The starting design was an 84-residue minibinder that laid two helices against a PIN domain protein from Methanomicrobiales. All structures were models, and the effect of each change on binding was computed rather than measured.

Target sequence: MSGGINVYLIDTNIFLEYILKRQHVREVRDFFYRVDPALLHMTDFSLHTLGVIYLREQKAGDFLTFINEDILASGIRILSLDPDNFAKIAEVSTRFHLDFDDAYQYTIADLNNLTIVSYDRDFDRTEKGRREPQDLLT

Starting design: ALEQVRKLARLFRRRARNVLEFLEEDKADGVDDAEADRTMKEIIGSQFRVFMERVNRLARENGAEDDPEILALKEEMREIYEAA

The two are predicted to dock like this:
């Protein structure tokens, strides 16, 4: 069997589940703390979305702590899409019927051969699919 | 290299404290005490192994495996793990 180490792109809704204390907060927390942070990736889009929410909640200090301690110091990588690959977003969106945000996430995951971790069922239409945190805890 | 090891040790300590906090939240929410304690030990043990390997690799790559401060930081991490 191929014995590769699983590497993950964590979709924005996973972080939001934890931050906003939603229904699946415990399984997201357990996944986040059980997996080596160096295997986790997020996109600049997700980071931007989290920044917007933290500022609206008047928690800019908490956002800076999150970035410096939980992301950068732990080894979680932040990925962005090289402009030369932006045309692929439109191709992915058309091919799998994804909105722009999901197509952006998918394009980055595909180019970097990452497993998508997300509660968004729209990724079930794609070739890569998705996993949920509960699937990775067992 | 030494500053990176300090950051790793600090991060491990903070994550271990966070695990203790959410263990107490789980118990307050009705999770069985024994199950919560097993989860705590599993998570802290996994994190200890991951972070210790990163510290050891960093020390080795910088020729600092015998540095007294690095050794003290590793002992602090071990004490946190063993207390769990």
């Amino acid at each position: 069997m191929s014995g590769g180490i699983n590497v993950y792109l964590i979709d924005t809704n996973i972080f939001l589940e934890y931050i906003l204390k939603r229904q699946h907060v415990r399984e997201v927390r357990d996944f986040f703390y059980r997996v080596d942070p160096a295997l986790l990736h997020m996109t600049d889009f997700s980071l931007h979305t989290l920044g917007v929410i933290y500022l609206r909640e008047q928690k800019a200090g908490d956002f800076l702590t999150f970035i410096n301690e939980d992301i950068l110091a732990s080894g979680i990588r932040i990925l962005s899409l090289d402009p030369d690959n932006f045309a692929k977003i439109a191709e992915v969106s058309t091919r799998f019927h994804l909105d722009f945000d999901d197509a952006y996430q998918y394009t980055i995951a595909d180019l970097n051969n990452l497993t998508i971790v997300s509660y968004d069922r729209d990724f079930d239409r794609t070739e890569k699919g998705r996993r949920e945190p509960q699937d990775l805890l067992t | 290299a030494l500053e990176q090891v300090r950051k790793l040790a600090r991060l491990f300590r903070r994550r271990a404290r966070n695990v203790l906090e959410f263990l107490e939240e789980d118990k307050a929410d009705g999770v069985d005490d024994a199950e919560a304690d097993r989860t705590m030990k599993e998570i802290i043990g996994s994190q200890f192994r991951v972070f210790m390997e990163r510290v050891n690799r960093l020390a080795r790559e910088n020729g600092a495996e015998d540095d007294p401060e690095i050794l003290a930081l590793k002992e602090e991490m071990r004490e946190i793990y063993e207390a769990a």

Target Tyr33 lay at the centre of the interface, contacted by Arg15, Asn18, Val19 and Phe22 of the binder's first helix and Ile43 and Gln47 of its second. On one flank, binder Asp26 and Asp29 paired with target Arg26, Asp26 also with target Arg29, and binder Glu42 with target Arg34. On the other, binder Leu11, Arg14 and Arg54 engaged the target helix carrying Glu69, Asp70 and Ser74. Every replacement was made in the binder, and each mutant was compared with the parent sequence, meaning the best design up to that point.

Arg15Tyr replaced a first-helix arginine that hydrogen-bonded to the backbone of target Phe32 and lay against target Tyr33. Predicted binding deteriorated. The tyrosine touched target Tyr33 and Pro37, and binder Ile43 gained contact with target Asp30, but the backbone hydrogen bond disappeared. A rigid ring was probably a poor substitute for arginine's long, flexible, charged side chain.

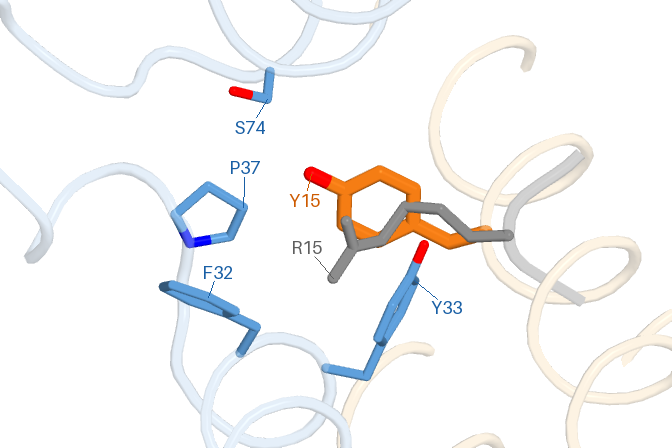
Arg15Tyr near target Phe32, Tyr33 and Pro37, with the old side chain gray, the new one orange and target residues blue. Dashes in these pictures mark polar contacts in a single prediction; the description keeps to bonds found in a majority of the models.

Leu11Arg altered a first-helix residue that rested on target Ser74. The mutant was predicted to be a worse binder. Arginine reached both Ala73 and Ser74 of the target but formed no salt bridge, suggesting that it brought a charge to a small, uncharged patch without compensation.

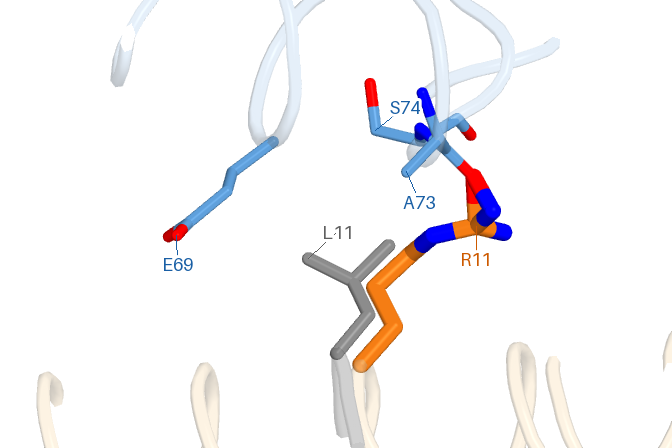
Leu11Arg beside target Glu69, Ala73 and Ser74.

Arg15Asn, Glu42Asp and Ile43Val together shortened the arginine bonded to target Phe32, the glutamate paired with target Arg34, and the isoleucine lying against target Tyr33 and Arg34. The complex was computed to be less stable. Val43 kept both neighbours, but Asn15 retained only the Tyr33 contact and Asp42 hardly reached Arg34. The lost polar bonds were plausible causes, although the replacements could not be separated.

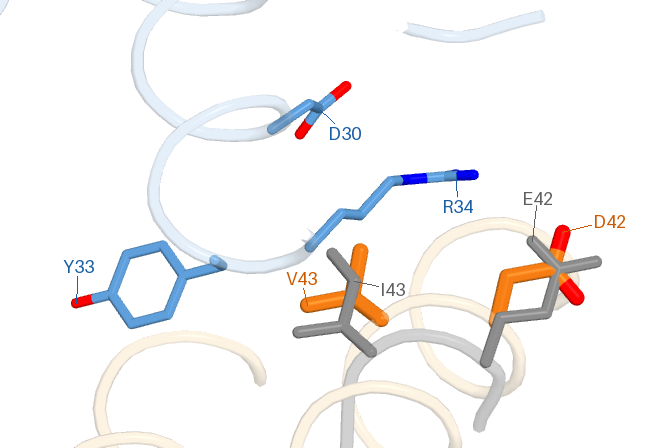
Ile43Val and Glu42Asp near target Asp30, Tyr33 and Arg34.

Ile43Asp changed the second-helix contact with target Tyr33 and Arg34 on its own. Predicted binding deteriorated sharply, and no reliable binding arrangement emerged. Despite the nearby arginine, a short carboxylate probably covered the tyrosine ring poorly and may have been repelled by target Asp30.

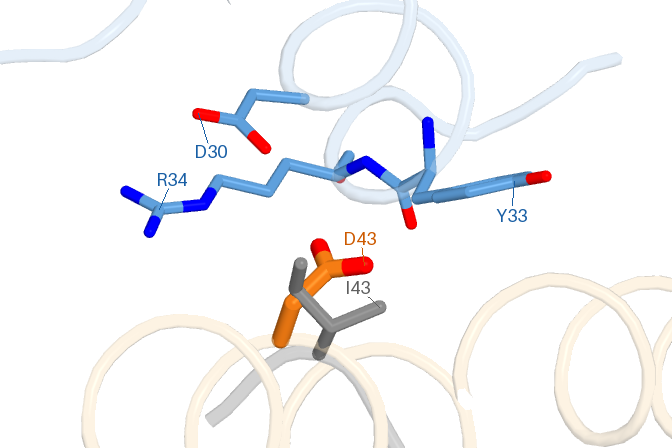
Ile43Asp among target Asp30, Tyr33 and Arg34.

Leu11Asn, Thr39Gln and Arg54Leu were combined. Leu11 had rested on target Ser74, Arg54 had hydrogen-bonded to its backbone, and Thr39 had only grazed target Arg34. The prediction marked this mutant as a much worse binder, with an uncertain position on the target. Disturbing both contacts with Ser74 may have released that end of the interface, but no single replacement could be blamed.

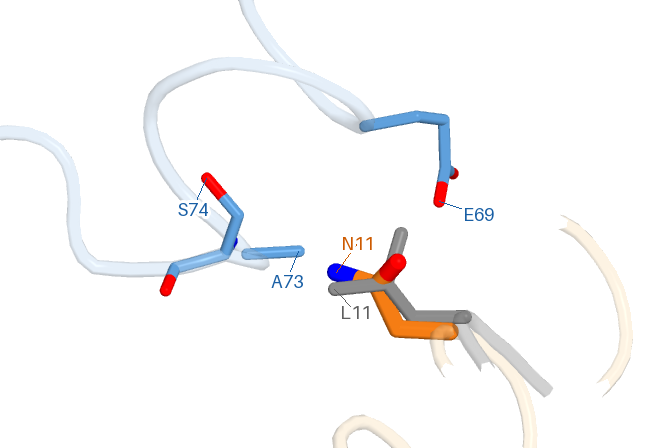
Leu11Asn, superimposed on the parent's pose, near target Glu69, Ala73 and Ser74.

Gln47Tyr replaced a second-helix glutamine that hydrogen-bonded to the backbone of target Tyr33. The modelled complex became less stable. The new ring made only marginal contact with Tyr33, and the bond was lost. Binder Arg15 left the target Phe32 backbone and took over the salt bridge to target Asp70 from binder Arg14, while binder Asn18 lost its packing against Tyr33. The bulkier residue appeared to have unsettled its surroundings.

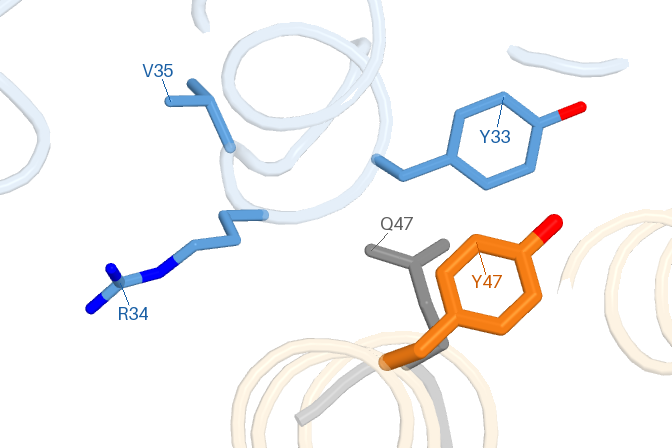
Gln47Tyr beside target Tyr33, Arg34 and Val35.

Phe22Val removed a first-helix ring that lay against target Arg29 and Tyr33. Computed binding fell steeply, and the binder could not be placed with confidence. Valine probably could not span the two target side chains, and its branched shape is also less favourable in a helix.

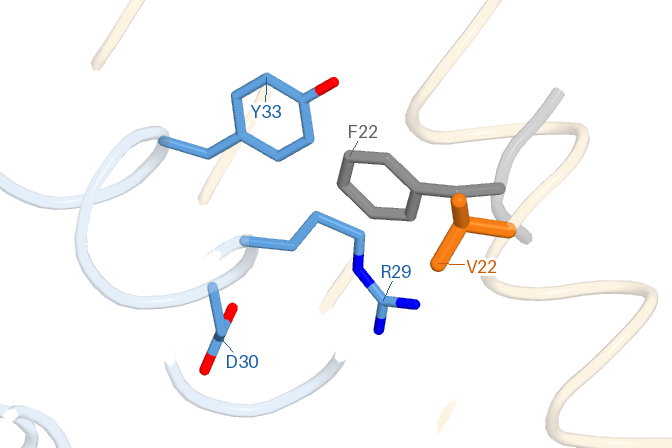
Phe22Val facing target Arg29, Asp30 and Tyr33.

Asn18Pro changed a first-helix residue that both touched and hydrogen-bonded to target Tyr33. The mutant was predicted to bind far worse and had no dependable pose. Proline cannot supply that side-chain bond and lacks the backbone NH needed within a helix, so it may have distorted the binding surface as well.

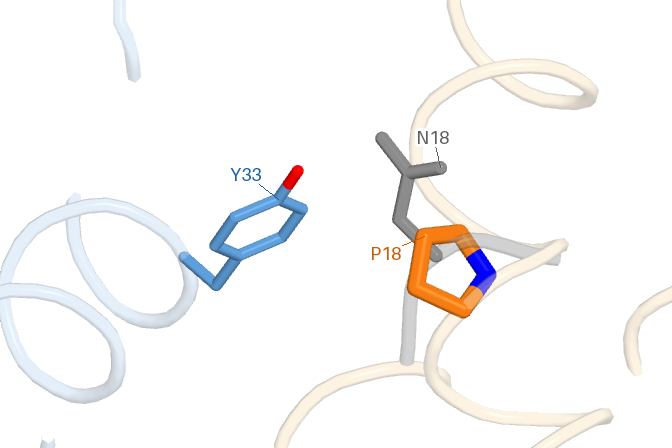
Asn18Pro, overlaid on the parent's pose, next to target Tyr33.

Arg15Phe returned to the arginine that contacted target Phe32 and Tyr33. The complex was computed to be much less stable, and its geometry was unresolved. As with tyrosine, a ring seemed ill suited here, and the absence of any polar group may have deepened the loss.

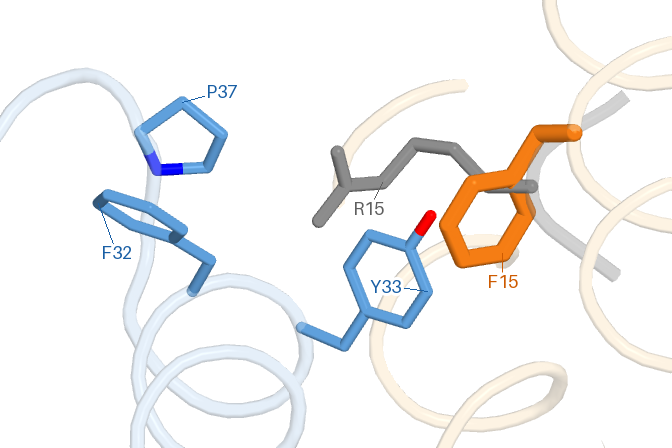
Arg15Phe near target Phe32, Tyr33 and Pro37.

Phe22Ala reduced the side chain spanning target Arg29 and Tyr33 to a methyl group. Predicted binding deteriorated. Alanine touched only Arg29, binder Asn18 lost its hold on Tyr33, and binder Arg14 lost its salt bridge to target Asp70. The ring thus appeared to steady contacts beyond its own. Alanine cost less than valine, perhaps because it suits a helix better.

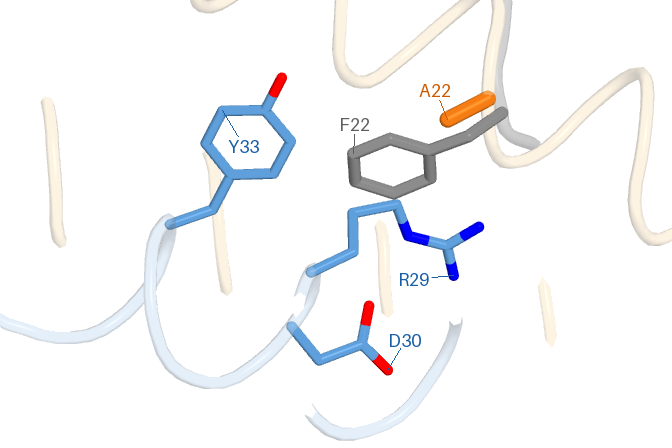
Phe22Ala facing target Arg29, Asp30 and Tyr33.

Arg14Lys, Arg15Gly and Phe22Tyr were introduced together. Arg14 had hydrogen-bonded to the backbone of target Glu69 and paired with target Asp70, Arg15 had engaged target Phe32 and Tyr33, and Phe22 had covered target Arg29 and Tyr33. The result was predicted to be a much worse binder, with no settled pose. Glycine removed a side chain and probably weakened the helix, but the two conservative replacements could not be judged separately.

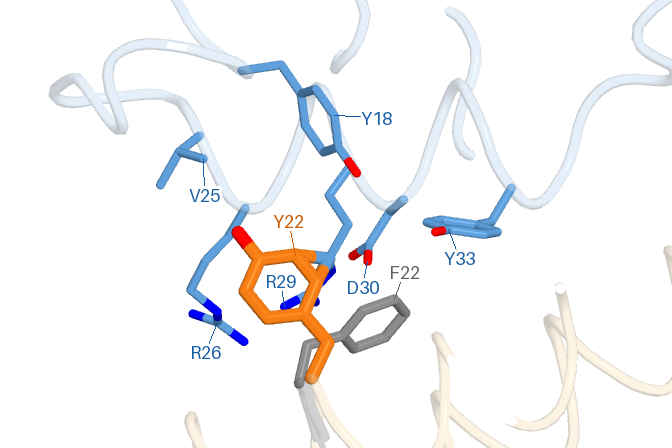
Phe22Tyr among target Tyr18, Arg26, Arg29, Asp30 and Tyr33.

Arg15Met put an uncharged chain in place of the arginine bonded to the target Phe32 backbone. The modelled complex was far less stable and could not be reliably assembled. Since methionine is also long and flexible, the result suggested that arginine's charged, hydrogen-bonding tip mattered in this parent sequence.

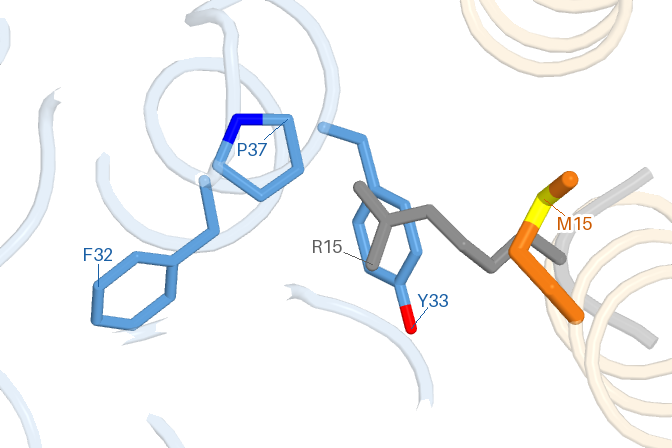
Arg15Met near target Phe32, Tyr33 and Pro37.

Asn18Tyr enlarged the residue that hydrogen-bonded to target Tyr33. Computed binding deteriorated. The new side chain scarcely met Tyr33 and lost the bond, and added contact between binder Asp29 and target Arg26 did not compensate. The position seemed to suit a compact polar group.

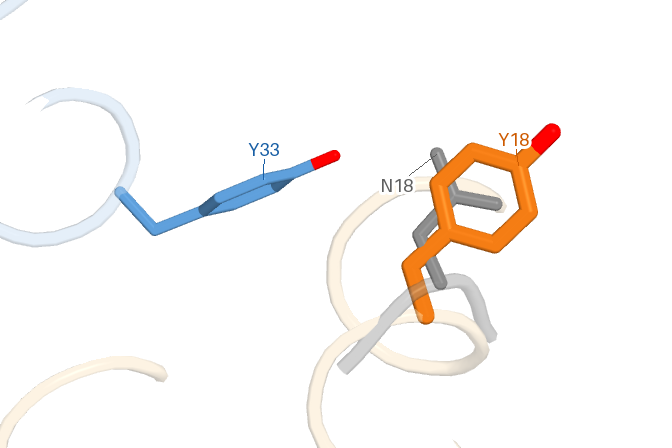
Asn18Tyr next to target Tyr33.

Ser46Phe changed a second-helix serine that only brushed target Arg34. The mutant was predicted to be a better binder and became the parent sequence. The ring lay across target Arg34 and the adjoining loop residues Val35 and Asp36, while binder Asn18 lost its packing on target Tyr33 but kept the hydrogen bond. Phenylalanine probably helped by covering surface that serine had been too small to reach.

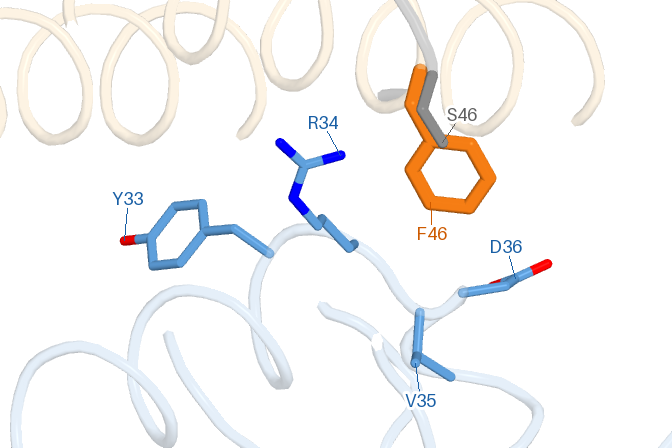
Ser46Phe beside target Tyr33, Arg34, Val35 and Asp36.

Ile43Gln, Gly45Ala and Asn56Gly were then combined. Ile43 had lain against target Tyr33 and Arg34, whereas the other two had no consistent target contact. The complex was computed to be more stable, and all three replacements were carried into the new parent sequence. Gln43 stayed against Tyr33 and hydrogen-bonded to target Asp30. Binder Glu25 gained salt bridges to target Lys21 and Arg29, and binder Val31 met target Arg26, although binder Asp26 lost its pairing with Arg29 and binder Arg15 its bond to target Phe32. Unlike aspartate, the longer, neutral glutamine could donate a hydrogen bond to Asp30. Ala45 and Gly56 still had no steady contact, but alanine may have firmed the helix, so the gain could be credited only to the set.

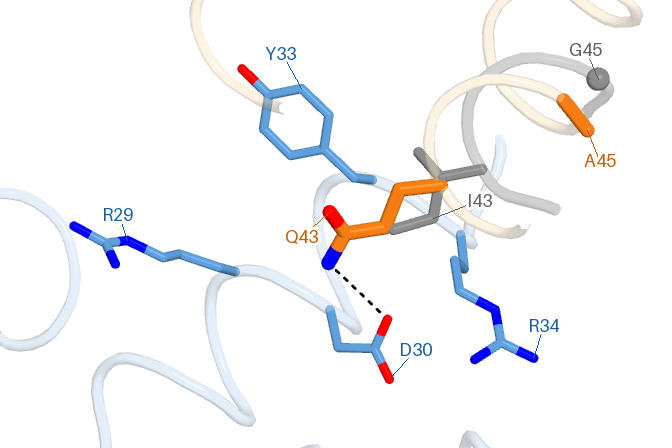
Ile43Gln and Gly45Ala, shown with target Arg29, Asp30, Tyr33 and Arg34.

Leu11Tyr replaced a leucine that now touched target Ala73 and Ser74. Predicted binding remained comparable, and the parent sequence was kept. Tyrosine held both contacts and added target Pro37, which binder Phe12 and Arg15 also reached, and Arg15 regained its bond to target Phe32. However, binder Glu25 lost its salt bridges and binder Gln47 its packing on target Tyr33. The gains and losses apparently cancelled.

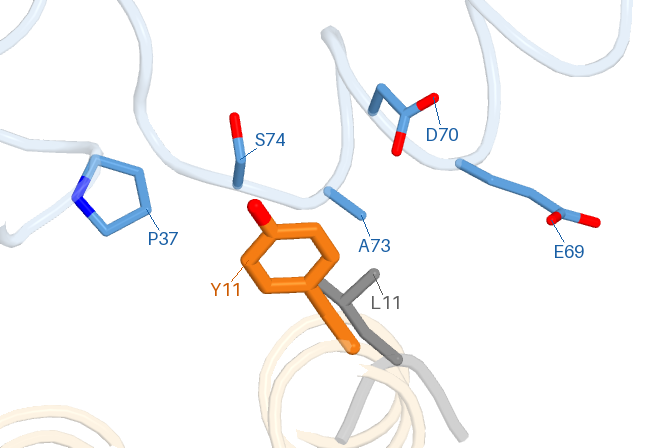
Leu11Tyr near target Pro37, Glu69, Ala73 and Ser74.

Asn18Met, Glu25Gln and Thr39Tyr were made together. Asn18 had hydrogen-bonded to target Tyr33, Glu25 had paired with target Lys21 and Arg29, and Thr39 had lightly touched target Asp30. The prediction indicated a far worse binder with no credible pose. Removing the central hydrogen bond and neutralising the glutamate were both plausible causes, and the share of each replacement remained unknown.

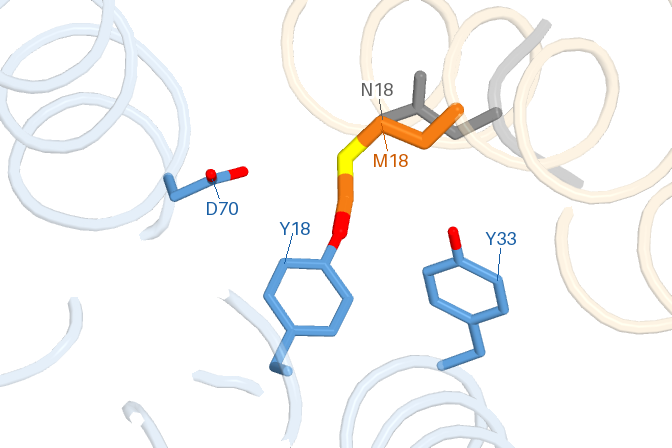
Asn18Met with target Tyr18, Tyr33 and Asp70.

Leu11Glu put an acid in place of the leucine resting on target Ala73 and Ser74. The modelled complex was much less stable, and the binder's placement was uncertain. Repulsion from target Glu69 and Asp70 may have contributed. Since arginine had also fared poorly and tyrosine was tolerated, the site appeared to prefer a sizeable, largely nonpolar side chain.

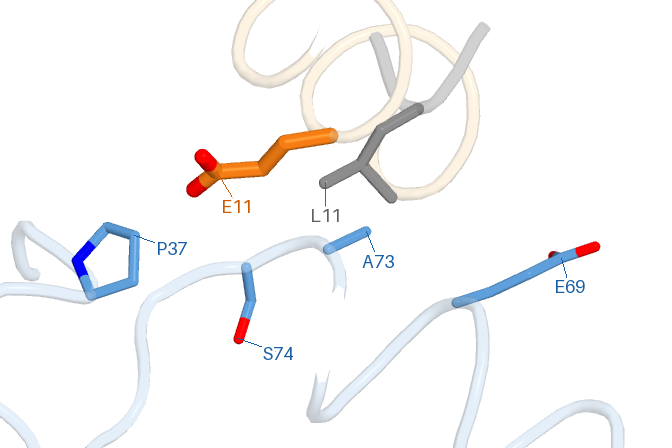
Leu11Glu near target Pro37, Glu69, Ala73 and Ser74.

Val50Leu lengthened a second-helix residue that lay against target Asp36. Predicted binding improved, and the replacement was retained. Leucine settled on target Pro37 instead, while a salt bridge between binder Glu35 and target Arg26 was lost. The proline ring was probably a better partner for a hydrocarbon side chain than the aspartate had been, and leucine also favours helices more than valine does.

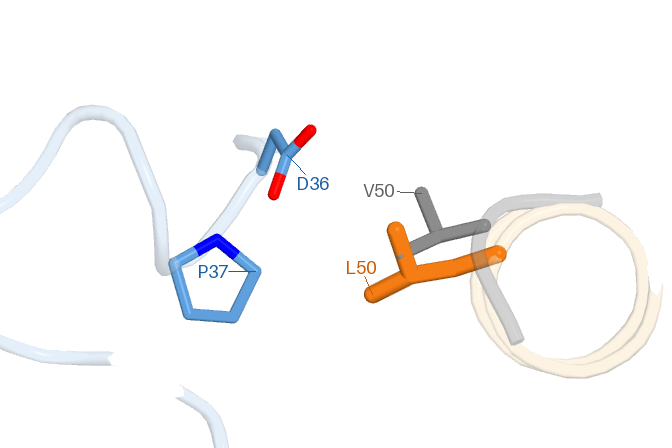
Val50Leu beside target Asp36 and Pro37.

This mutant was the best design overall, carrying Ile43Gln, Gly45Ala, Ser46Phe, Val50Leu and Asn56Gly. It was predicted to bind far better than the starting design, and its interface was modelled with confidence.

Final design: ALEQVRKLARLFRRRARNVLEFLEEDKADGVDDAEADRTMKEQIAFQFRLFMERVGRLARENGAEDDPEILALKEEMREIYEAA

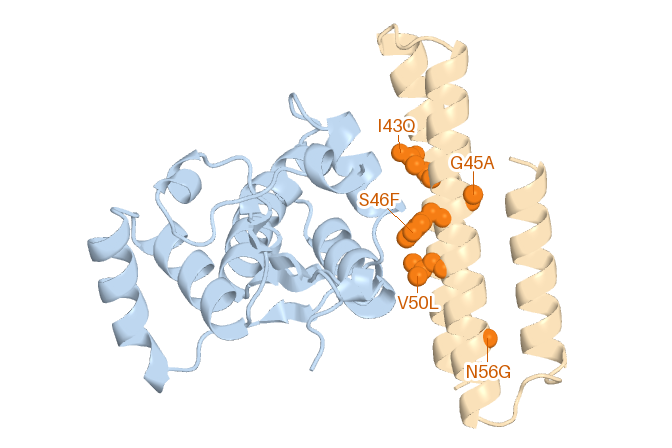
The whole final complex, with the target pale blue, the binder pale orange and side chains that differ from the start as orange spheres.

Overall, the predictions favoured a binder that enclosed target Tyr33 with both nonpolar and hydrogen-bonding side chains. In the binder, these were an aromatic ring at position 22, Val19, a compact amide at 18, and Gln47 bonded to the target backbone. Arginine was preferred at 15, even though its bond to target Phe32 was absent from the final model. Target residues 34 to 37 were best covered by large hydrophobic side chains, binder Phe46 and Leu50, and binder Gln43, introduced as part of a set, linked target Tyr33 and Asp30.

At the edges, the favoured design matched charges. Binder Glu25, Asp26 and Glu42 faced target Lys21, Arg26, Arg29 and Arg34, while binder Arg14 and Arg54 met target Glu69, Asp70 and Asp36. Leucine or tyrosine at binder position 11 suited the patch around target Ser74. The predictions disfavoured charge at binder position 11, aspartate at 43, small side chains at 22, proline at 18, and rings or nonpolar chains in place of the polar residues at 15, 18 and 47. Added bulk was favoured where a small residue left target surface uncovered, but not where it displaced a hydrogen bond.